Substitutions in a minibinder against a carboxypeptidase regulatory-like domain-containing protein

The target is a carboxypeptidase regulatory-like domain-containing protein from Bacteroidota, possibly just one domain of it.

Target sequence: MKNLLLFCVLLLFVSCNSDTNGIPCTEEARAGLNVTVRDAQTTNYLGIGTTIVATDGTYSETLQFIEGIIPSFAGAWEREGNYTLTVSAQGFTTFVSETITVASDECHVIPQQVEISLQPE

Starting binder: GVSSREAQEAVRKFIEVLRRYFPGMSPEELERLERRMLRFLRRLRRRDPEAYEILAAIIIYLVEELA

Predicted starting complex, target first:
Amino acid sequence: MKNLLLFCVLLLFVSCNSDTNGIPCTEEARAGLNVTVRDAQTTNYLGIGTTIVATDGTYSETLQFIEGIIPSFAGAWEREGNYTLTVSAQGFTTFVSETITVASDECHVIPQQVEISLQPE
Amino acid sequence: GVSSREAQEAVRKFIEVLRRYFPGMSPEELERLERRMLRFLRRLRRRDPEAYEILAAIIIYLVEELA
Repeated sequence: MKNLLLFCVLLLFVSCNSDTNGIPCTEEARAGLNVTVRDAQTTNYLGIGTTIVATDGTYSETLQFIEGIIPSFAGAWEREGNYTLTVSAQGFTTFVSETITVASDECHVIPQQVEISLQPE
Repeated sequence: GVSSREAQEAVRKFIEVLRRYFPGMSPEELERLERRMLRFLRRLRRRDPEAYEILAAIIIYLVEELA
């Protein structure tokens, strides 16, 4: 019985052709949190070696590092919440942000762009 | 009723259950499913609160029974 119920729930989400019969929303997922991190002394962007944990009550996730000319971090993909970011990197004092609220409109989370400077130890 | 926070947690745990039951599903497929479930439940809550409560309760039940 439980396996049948699991299968039915999966079919519901896999079978949806469009999220929005009659009300168009774009299909792409949106990151609720989009973060860049700088060395406060040099102003250089920090990428590999930096870890950002987003916490919303008992929920936590490590933000996905996105390589590029400007390295960035993304998460809270379609997830609302009241997030605190803990940003750490070797040689830097760990930074803890104020609360960042991720809300949504009818279709998607509303992305929050966050810039953080880390202080060298 | 099932709050938005409770539903979001249930979805996350449901994806972890699926990871165990279907180890052949790629991480990308599971992420796409998770995001689809989150958006669907959020929109269902706005449009049909009764259906939302039933579906959210079913997901929570499955997580508890299959965890």

All structures and effects described here come from computer predictions of the complex, not from measurements.

1. The first candidate changes the binder's R to W at position 12 and L to A at position 62, and it badly underperforms the starting design in silico. R12 rests against target Y59, and L62 against target L5 and V9. The candidate cannot be placed reliably on the target, so neither substitution can be singled out.

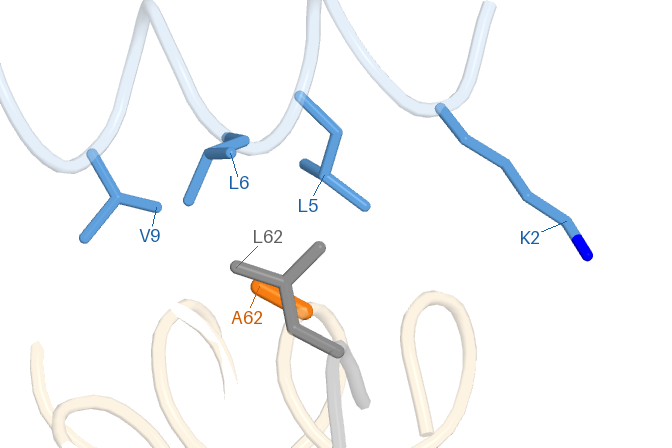
L to A at position 62 near target L5, L6 and V9, with the old side chain gray, the new one orange and target residues blue. The close-ups each come from a single predicted structure, whose polar contacts are dashed; the discussion ignores those that don't recur across predictions.

2. S to R at position 4 with L to F at position 38 is predicted to stabilize the complex, and this becomes the current lead. In helix 1, S4 only hydrogen bonds to target E80. R4 reaches that residue's backbone and forms a salt bridge with target D56, plausibly outweighing the repulsion from nearby target R79. F38, in helix 2, lies against target E78 and R79 as leucine did. Either substitution could contribute.

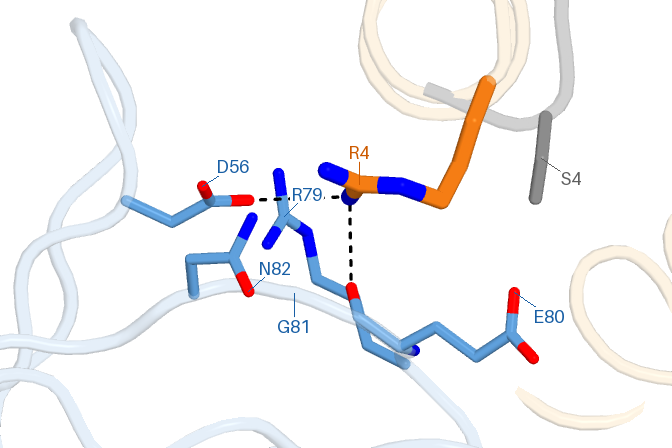
S to R at position 4, with target D56, R79 and E80.

3. With R to H at position 39 and R to V at position 45, predicted binding is much weaker. R39 pairs with target E27, hydrogen bonds to the T26 and C107 backbones, and touches E78 and H108. The shorter, mostly uncharged histidine keeps only the bond to C107. Position 45 makes no lasting contact either way, so position 39 is the likelier cause.

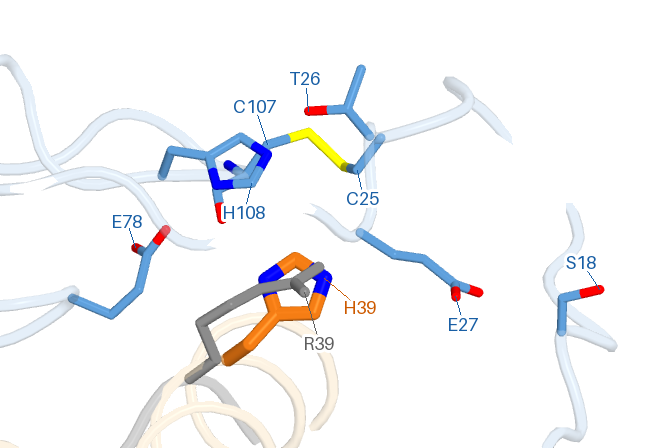
R to H at position 39, with target T26, E27, E78, C107 and H108.

4. L to I at position 62 is predicted to be neutral, so the current lead keeps leucine. Both side chains sit in helix 3 against target L5, L6 and V9. This hydrophobic patch apparently accepts either branching pattern.

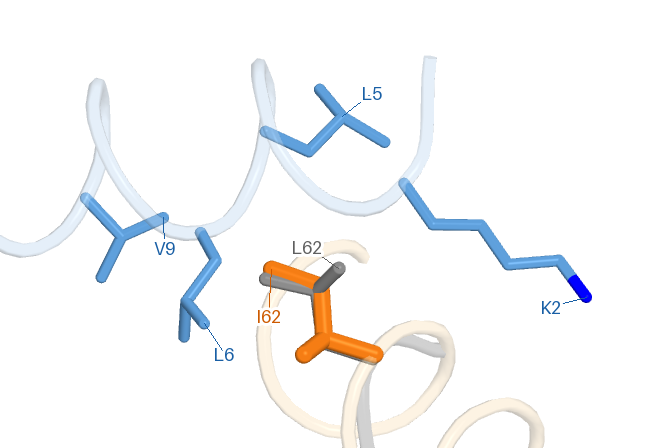
L to I at position 62, with target L5, L6 and V9.

5. F to V at position 14 plus M to F at position 37 underperforms the current lead in silico. F14 covers target L6 and L10, whereas the smaller valine touches only target F13. F37 extends the methionine's contact with F13 to target L12 and C16, but binder R36 loses its bond to the F13 backbone. The added bulk at 37 may not compensate for the lost ring at 14, or may itself disturb the fit.

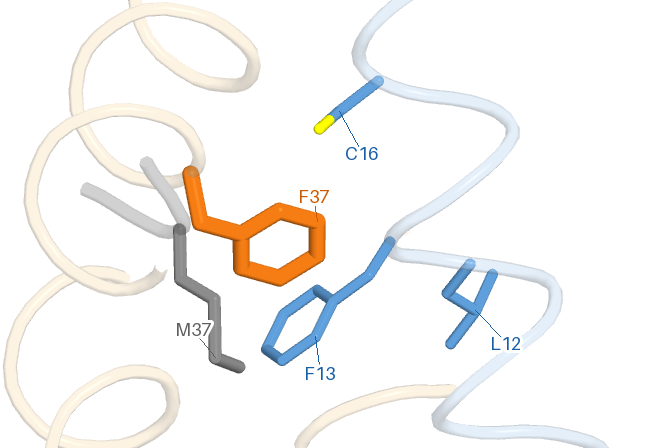
M to F at position 37, with target L12, F13 and C16.

6. R to K at position 39 and R to I at position 42 are together predicted to be strongly deleterious. Beside R39's network, R42 forms a salt bridge with target E78 and hydrogen bonds to its backbone and to target S104. Lysine offers fewer hydrogen bond donors than arginine, and an isoleucine side chain offers none. That could explain the result, but no dependable arrangement of the complex emerges to check it against.

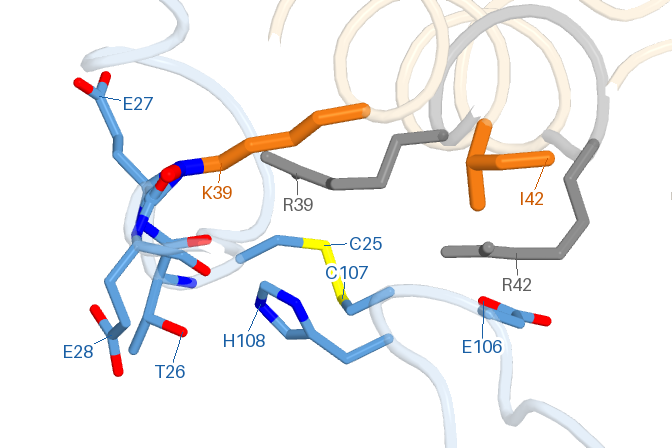
R to K at position 39 and R to I at position 42, with target T26, E27, C107 and H108.

7. Predicted binding is weaker for R to K at position 46 combined with E to Q at position 65. Lysine trades R46's hydrogen bond to the target D105 backbone for one to target S104. Glutamine still touches target K2 but cannot keep E65's salt bridge with it. Losing that charge pair is a plausible cause, though this candidate cannot separate the substitutions.

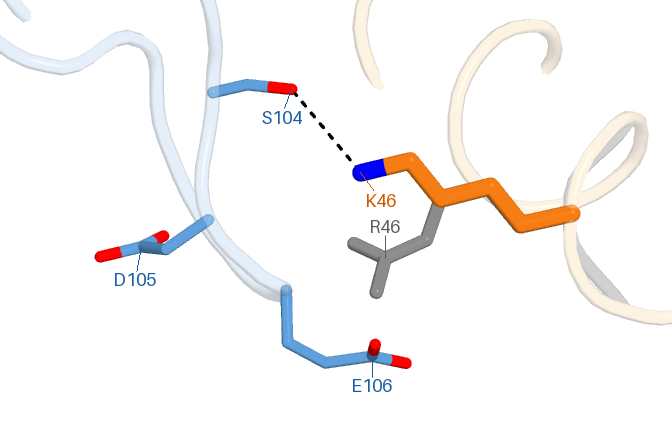
R to K at position 46, with target S104, D105 and E106.

8. F to R at position 40, on its own, outperforms the current lead in silico and replaces it. F40 lies against target L12 and F13, at the end of the target's hydrophobic helix. Arginine stays against F13, hydrogen bonds to the L12 and S15 backbones, and pairs with E27. Neighboring binder R39 gives up its backbone bonds. The site seems to suit a long side chain with a nonpolar stem and a positive tip.

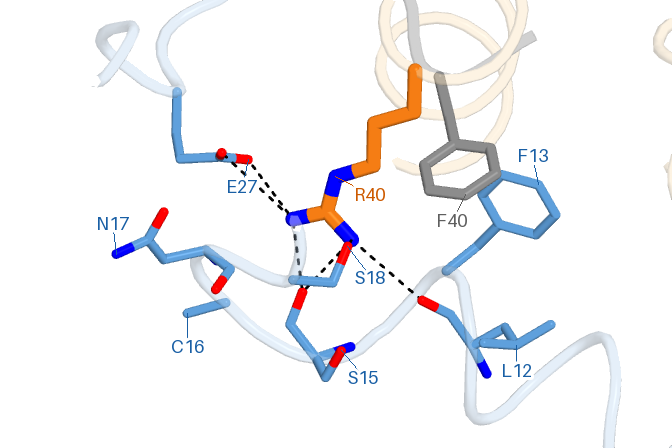
F to R at position 40, with target L12, F13, S15 and E27.

9. F to R at position 22 with R to E at position 40 is predicted to destabilize the complex severely. F22, in a binder loop, touches target L10, and arginine loses that contact. E40 keeps only target F13 and puts a negative charge where R40 paired with target E27. Binder Q8 also loses contact with target R79. Both substitutions look chemically mismatched, and their shares are unknown.

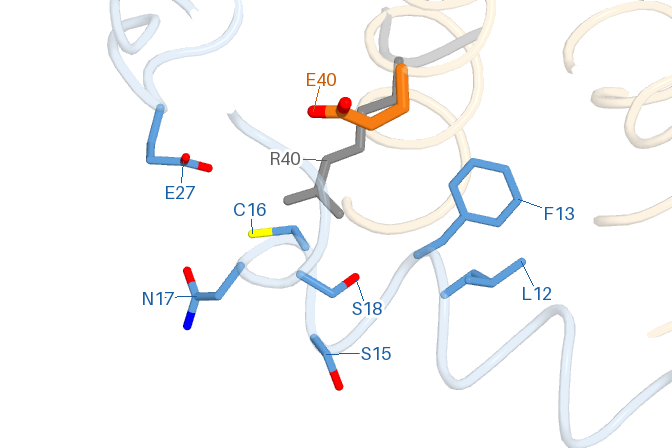
R to E at position 40, with target L12, F13, S15 and E27.

10. Q to E at position 8 is predicted to be deleterious. Q8 lies along target R79 and hydrogen bonds to both it and the target E80 backbone. Glutamate gains a salt bridge with R79 but loses that backbone bond. A neutral amide, which can donate as well as accept hydrogen bonds, probably fits better among the target's surrounding acidic residues.

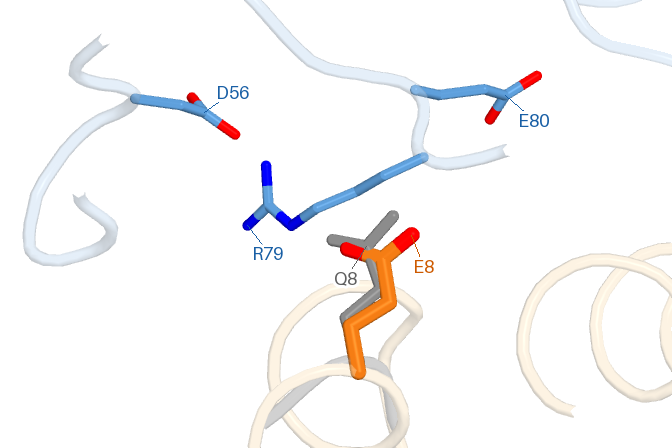
Q to E at position 8, with target D56, R79 and E80.

11. The candidate with R to E at position 5 and R to V at position 40 underperforms in silico. R5's salt bridge with target D56 gives way to adjacent negative charges. Valine touches target F13 and C16 but has none of R40's polar interactions. Each substitution removes a positive charge from beside an acidic target residue, so either could be responsible.

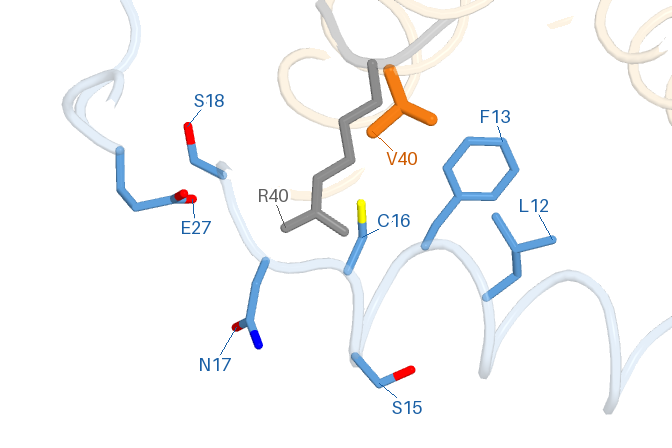
R to V at position 40, with target F13, C16 and E27.

12. L to A at position 18 with F to Y at position 38 is predicted to be beneficial, and both carry forward in the current lead. Alanine gives up L18's contact with target L6, which binder V17 now touches. Y38 rests against target E78 and R79 as F38 did, and binder R5 gains a bond to the target D56 backbone. A small repacking may be involved, but the contacts do not clearly explain the gain.

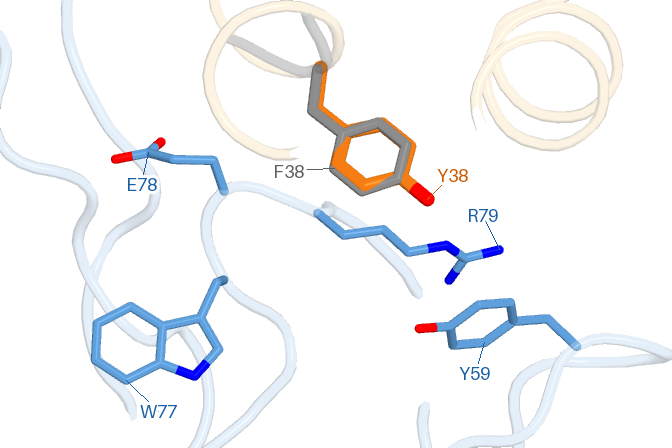
F to Y at position 38, with target W77, E78 and R79.

13. For Q to Y at position 8 and R to S at position 12, predicted binding is far weaker. Tyrosine contacts target R79 and E80 and hydrogen bonds to E80, but lacks glutamine's bonds to R79 and the E80 backbone. Serine only grazes target Y59, where arginine rested. The backbone bond also disappears in candidate 10, which casts suspicion on position 8.

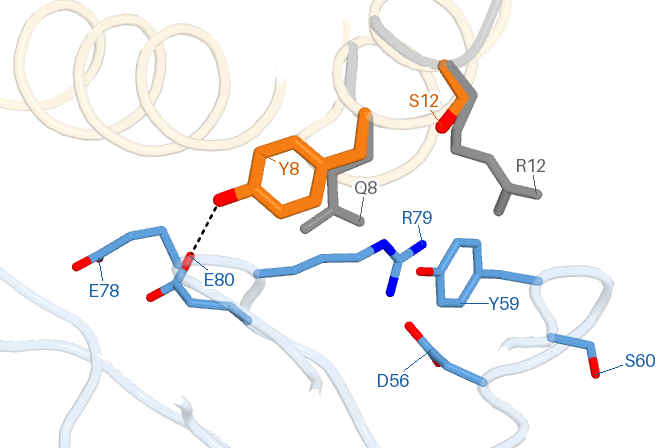
Q to Y at position 8 and R to S at position 12, with target Y59, R79 and E80.

14. L to V at position 33 and R to K at position 46 leave predicted binding about the same, and neither is kept. Valine retains target L10 and swaps F13 for V14. Lysine loses R46's hydrogen bonds to target S104 and D105 and hardly reaches them. Its tolerance here suggests that the loss in candidate 7 comes more from position 65.

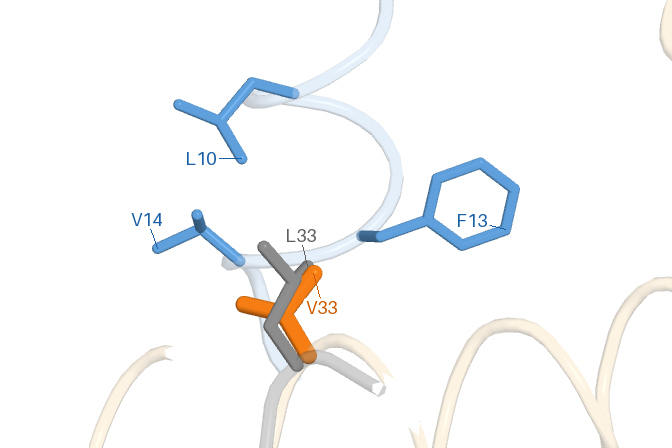
L to V at position 33, with target L10, F13 and V14.

15. Y to L at position 38 with L to M at position 66 is predicted to be neutral, and the current lead stays. L38 keeps target E78 but loses R79, while M66 adds target N3 to leucine's contacts with K2 and L6. Unless these effects cancel, position 38 does not require an aromatic ring.

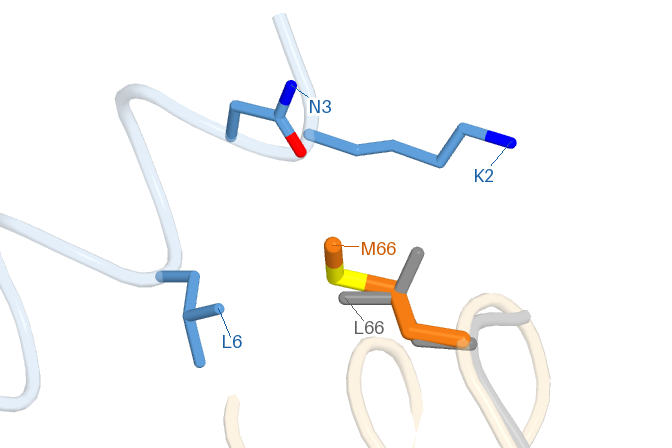
L to M at position 66, with target K2, N3 and L6.

16. R to A at both positions 12 and 35 performs on a par with the current lead in silico and is not adopted. A12 no longer reaches target Y59, and A35 keeps target W77 while exchanging A29 for E78. Neither arginine had a salt bridge to the target, which may be why both seem dispensable. This points further toward position 8 in candidate 13.

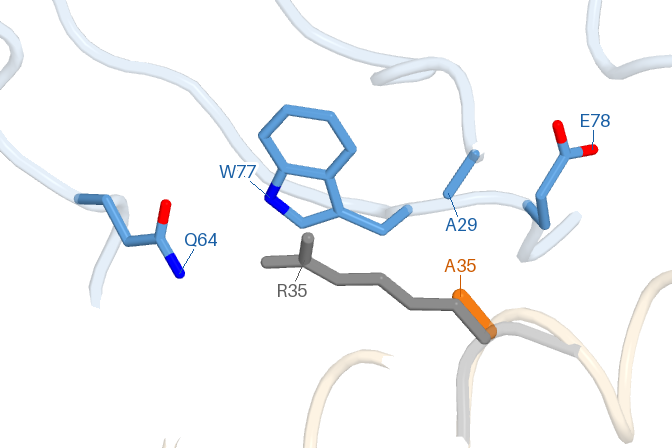
R to A at position 35, with target A29, W77 and E78.

17. R to N at position 40 plus E to Y at position 65 is predicted to destabilize the complex. Asparagine touches target F13 but loses the backbone bonds and the pairing with target E27. Tyrosine merely brushes target K2, ending that salt bridge too. Both losses echo earlier candidates, and neither is isolated here.

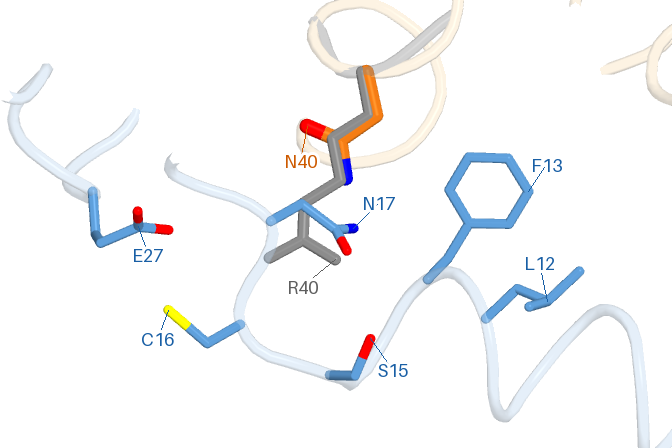
R to N at position 40, with target L12, F13, S15 and E27.

18. R to K at position 40 with E to K at position 64 makes no real difference to predicted binding, so the current lead stands. Position 64 has no persistent target contact before or after. K40 keeps only target F13, without arginine's backbone bonds or salt bridge. Since glutamate, valine and asparagine all appear in weaker predictions, length and positive charge may matter more at 40 than those particular bonds.

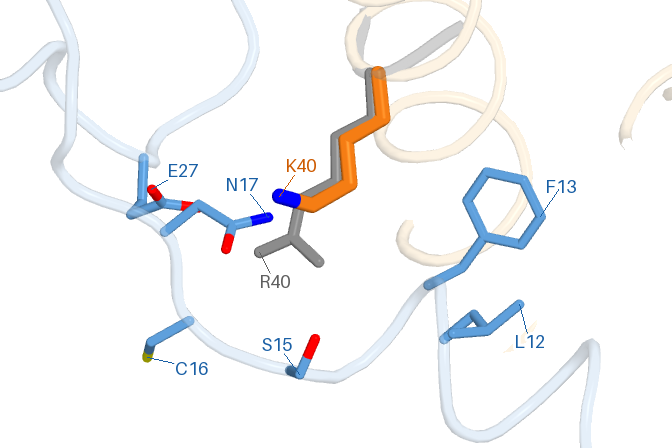
R to K at position 40, with target L12, F13, S15 and E27.

The best design overall is candidate 12, which is predicted to bind much more strongly than the start and has a confidently modelled interface. It carries S to R at position 4, L to A at position 18, L to Y at position 38 and F to R at position 40.

Final binder: GVSRREAQEAVRKFIEVARRYFPGMSPEELERLERRMYRRLRRLRRRDPEAYEILAAIIIYLVEELA

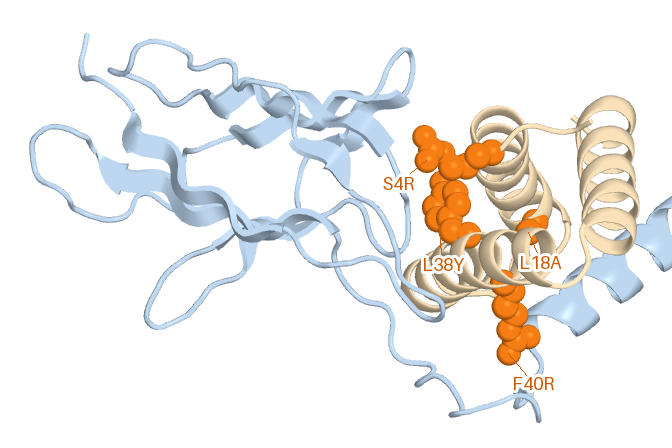
The final complex, with the target pale blue, the binder pale orange and side chains that differ from the start as orange spheres.

For this target, the predictions favor a hydrophobic face against its helix and positive side chains toward its acidic loops. Binder F14, F22, L33, M37 and L62 help cover target L6 through F13, with some room for aliphatic swaps at 33 and 62. In helix 2, the favored pattern is arginine at 39 and 42, facing target E27, E78 and S104, and a long positive side chain at 40. Helix 1 does best with arginines at 4 and 5, near target E80 and D56, and a neutral glutamine at 8. Glutamate at 65 is favored opposite target K2.

Positions 12, 35, 38, 46, 64 and 66 appear more forgiving. The predictions argue against acidic residues at 5, 8 or 40, replacing the arginines at 39 and 42, and giving up the aromatic rings at 14 and 22. The effects of arginine at 40 and glutamate at 8 are isolated by single substitutions, while most of the other preferences are inferred from pairs.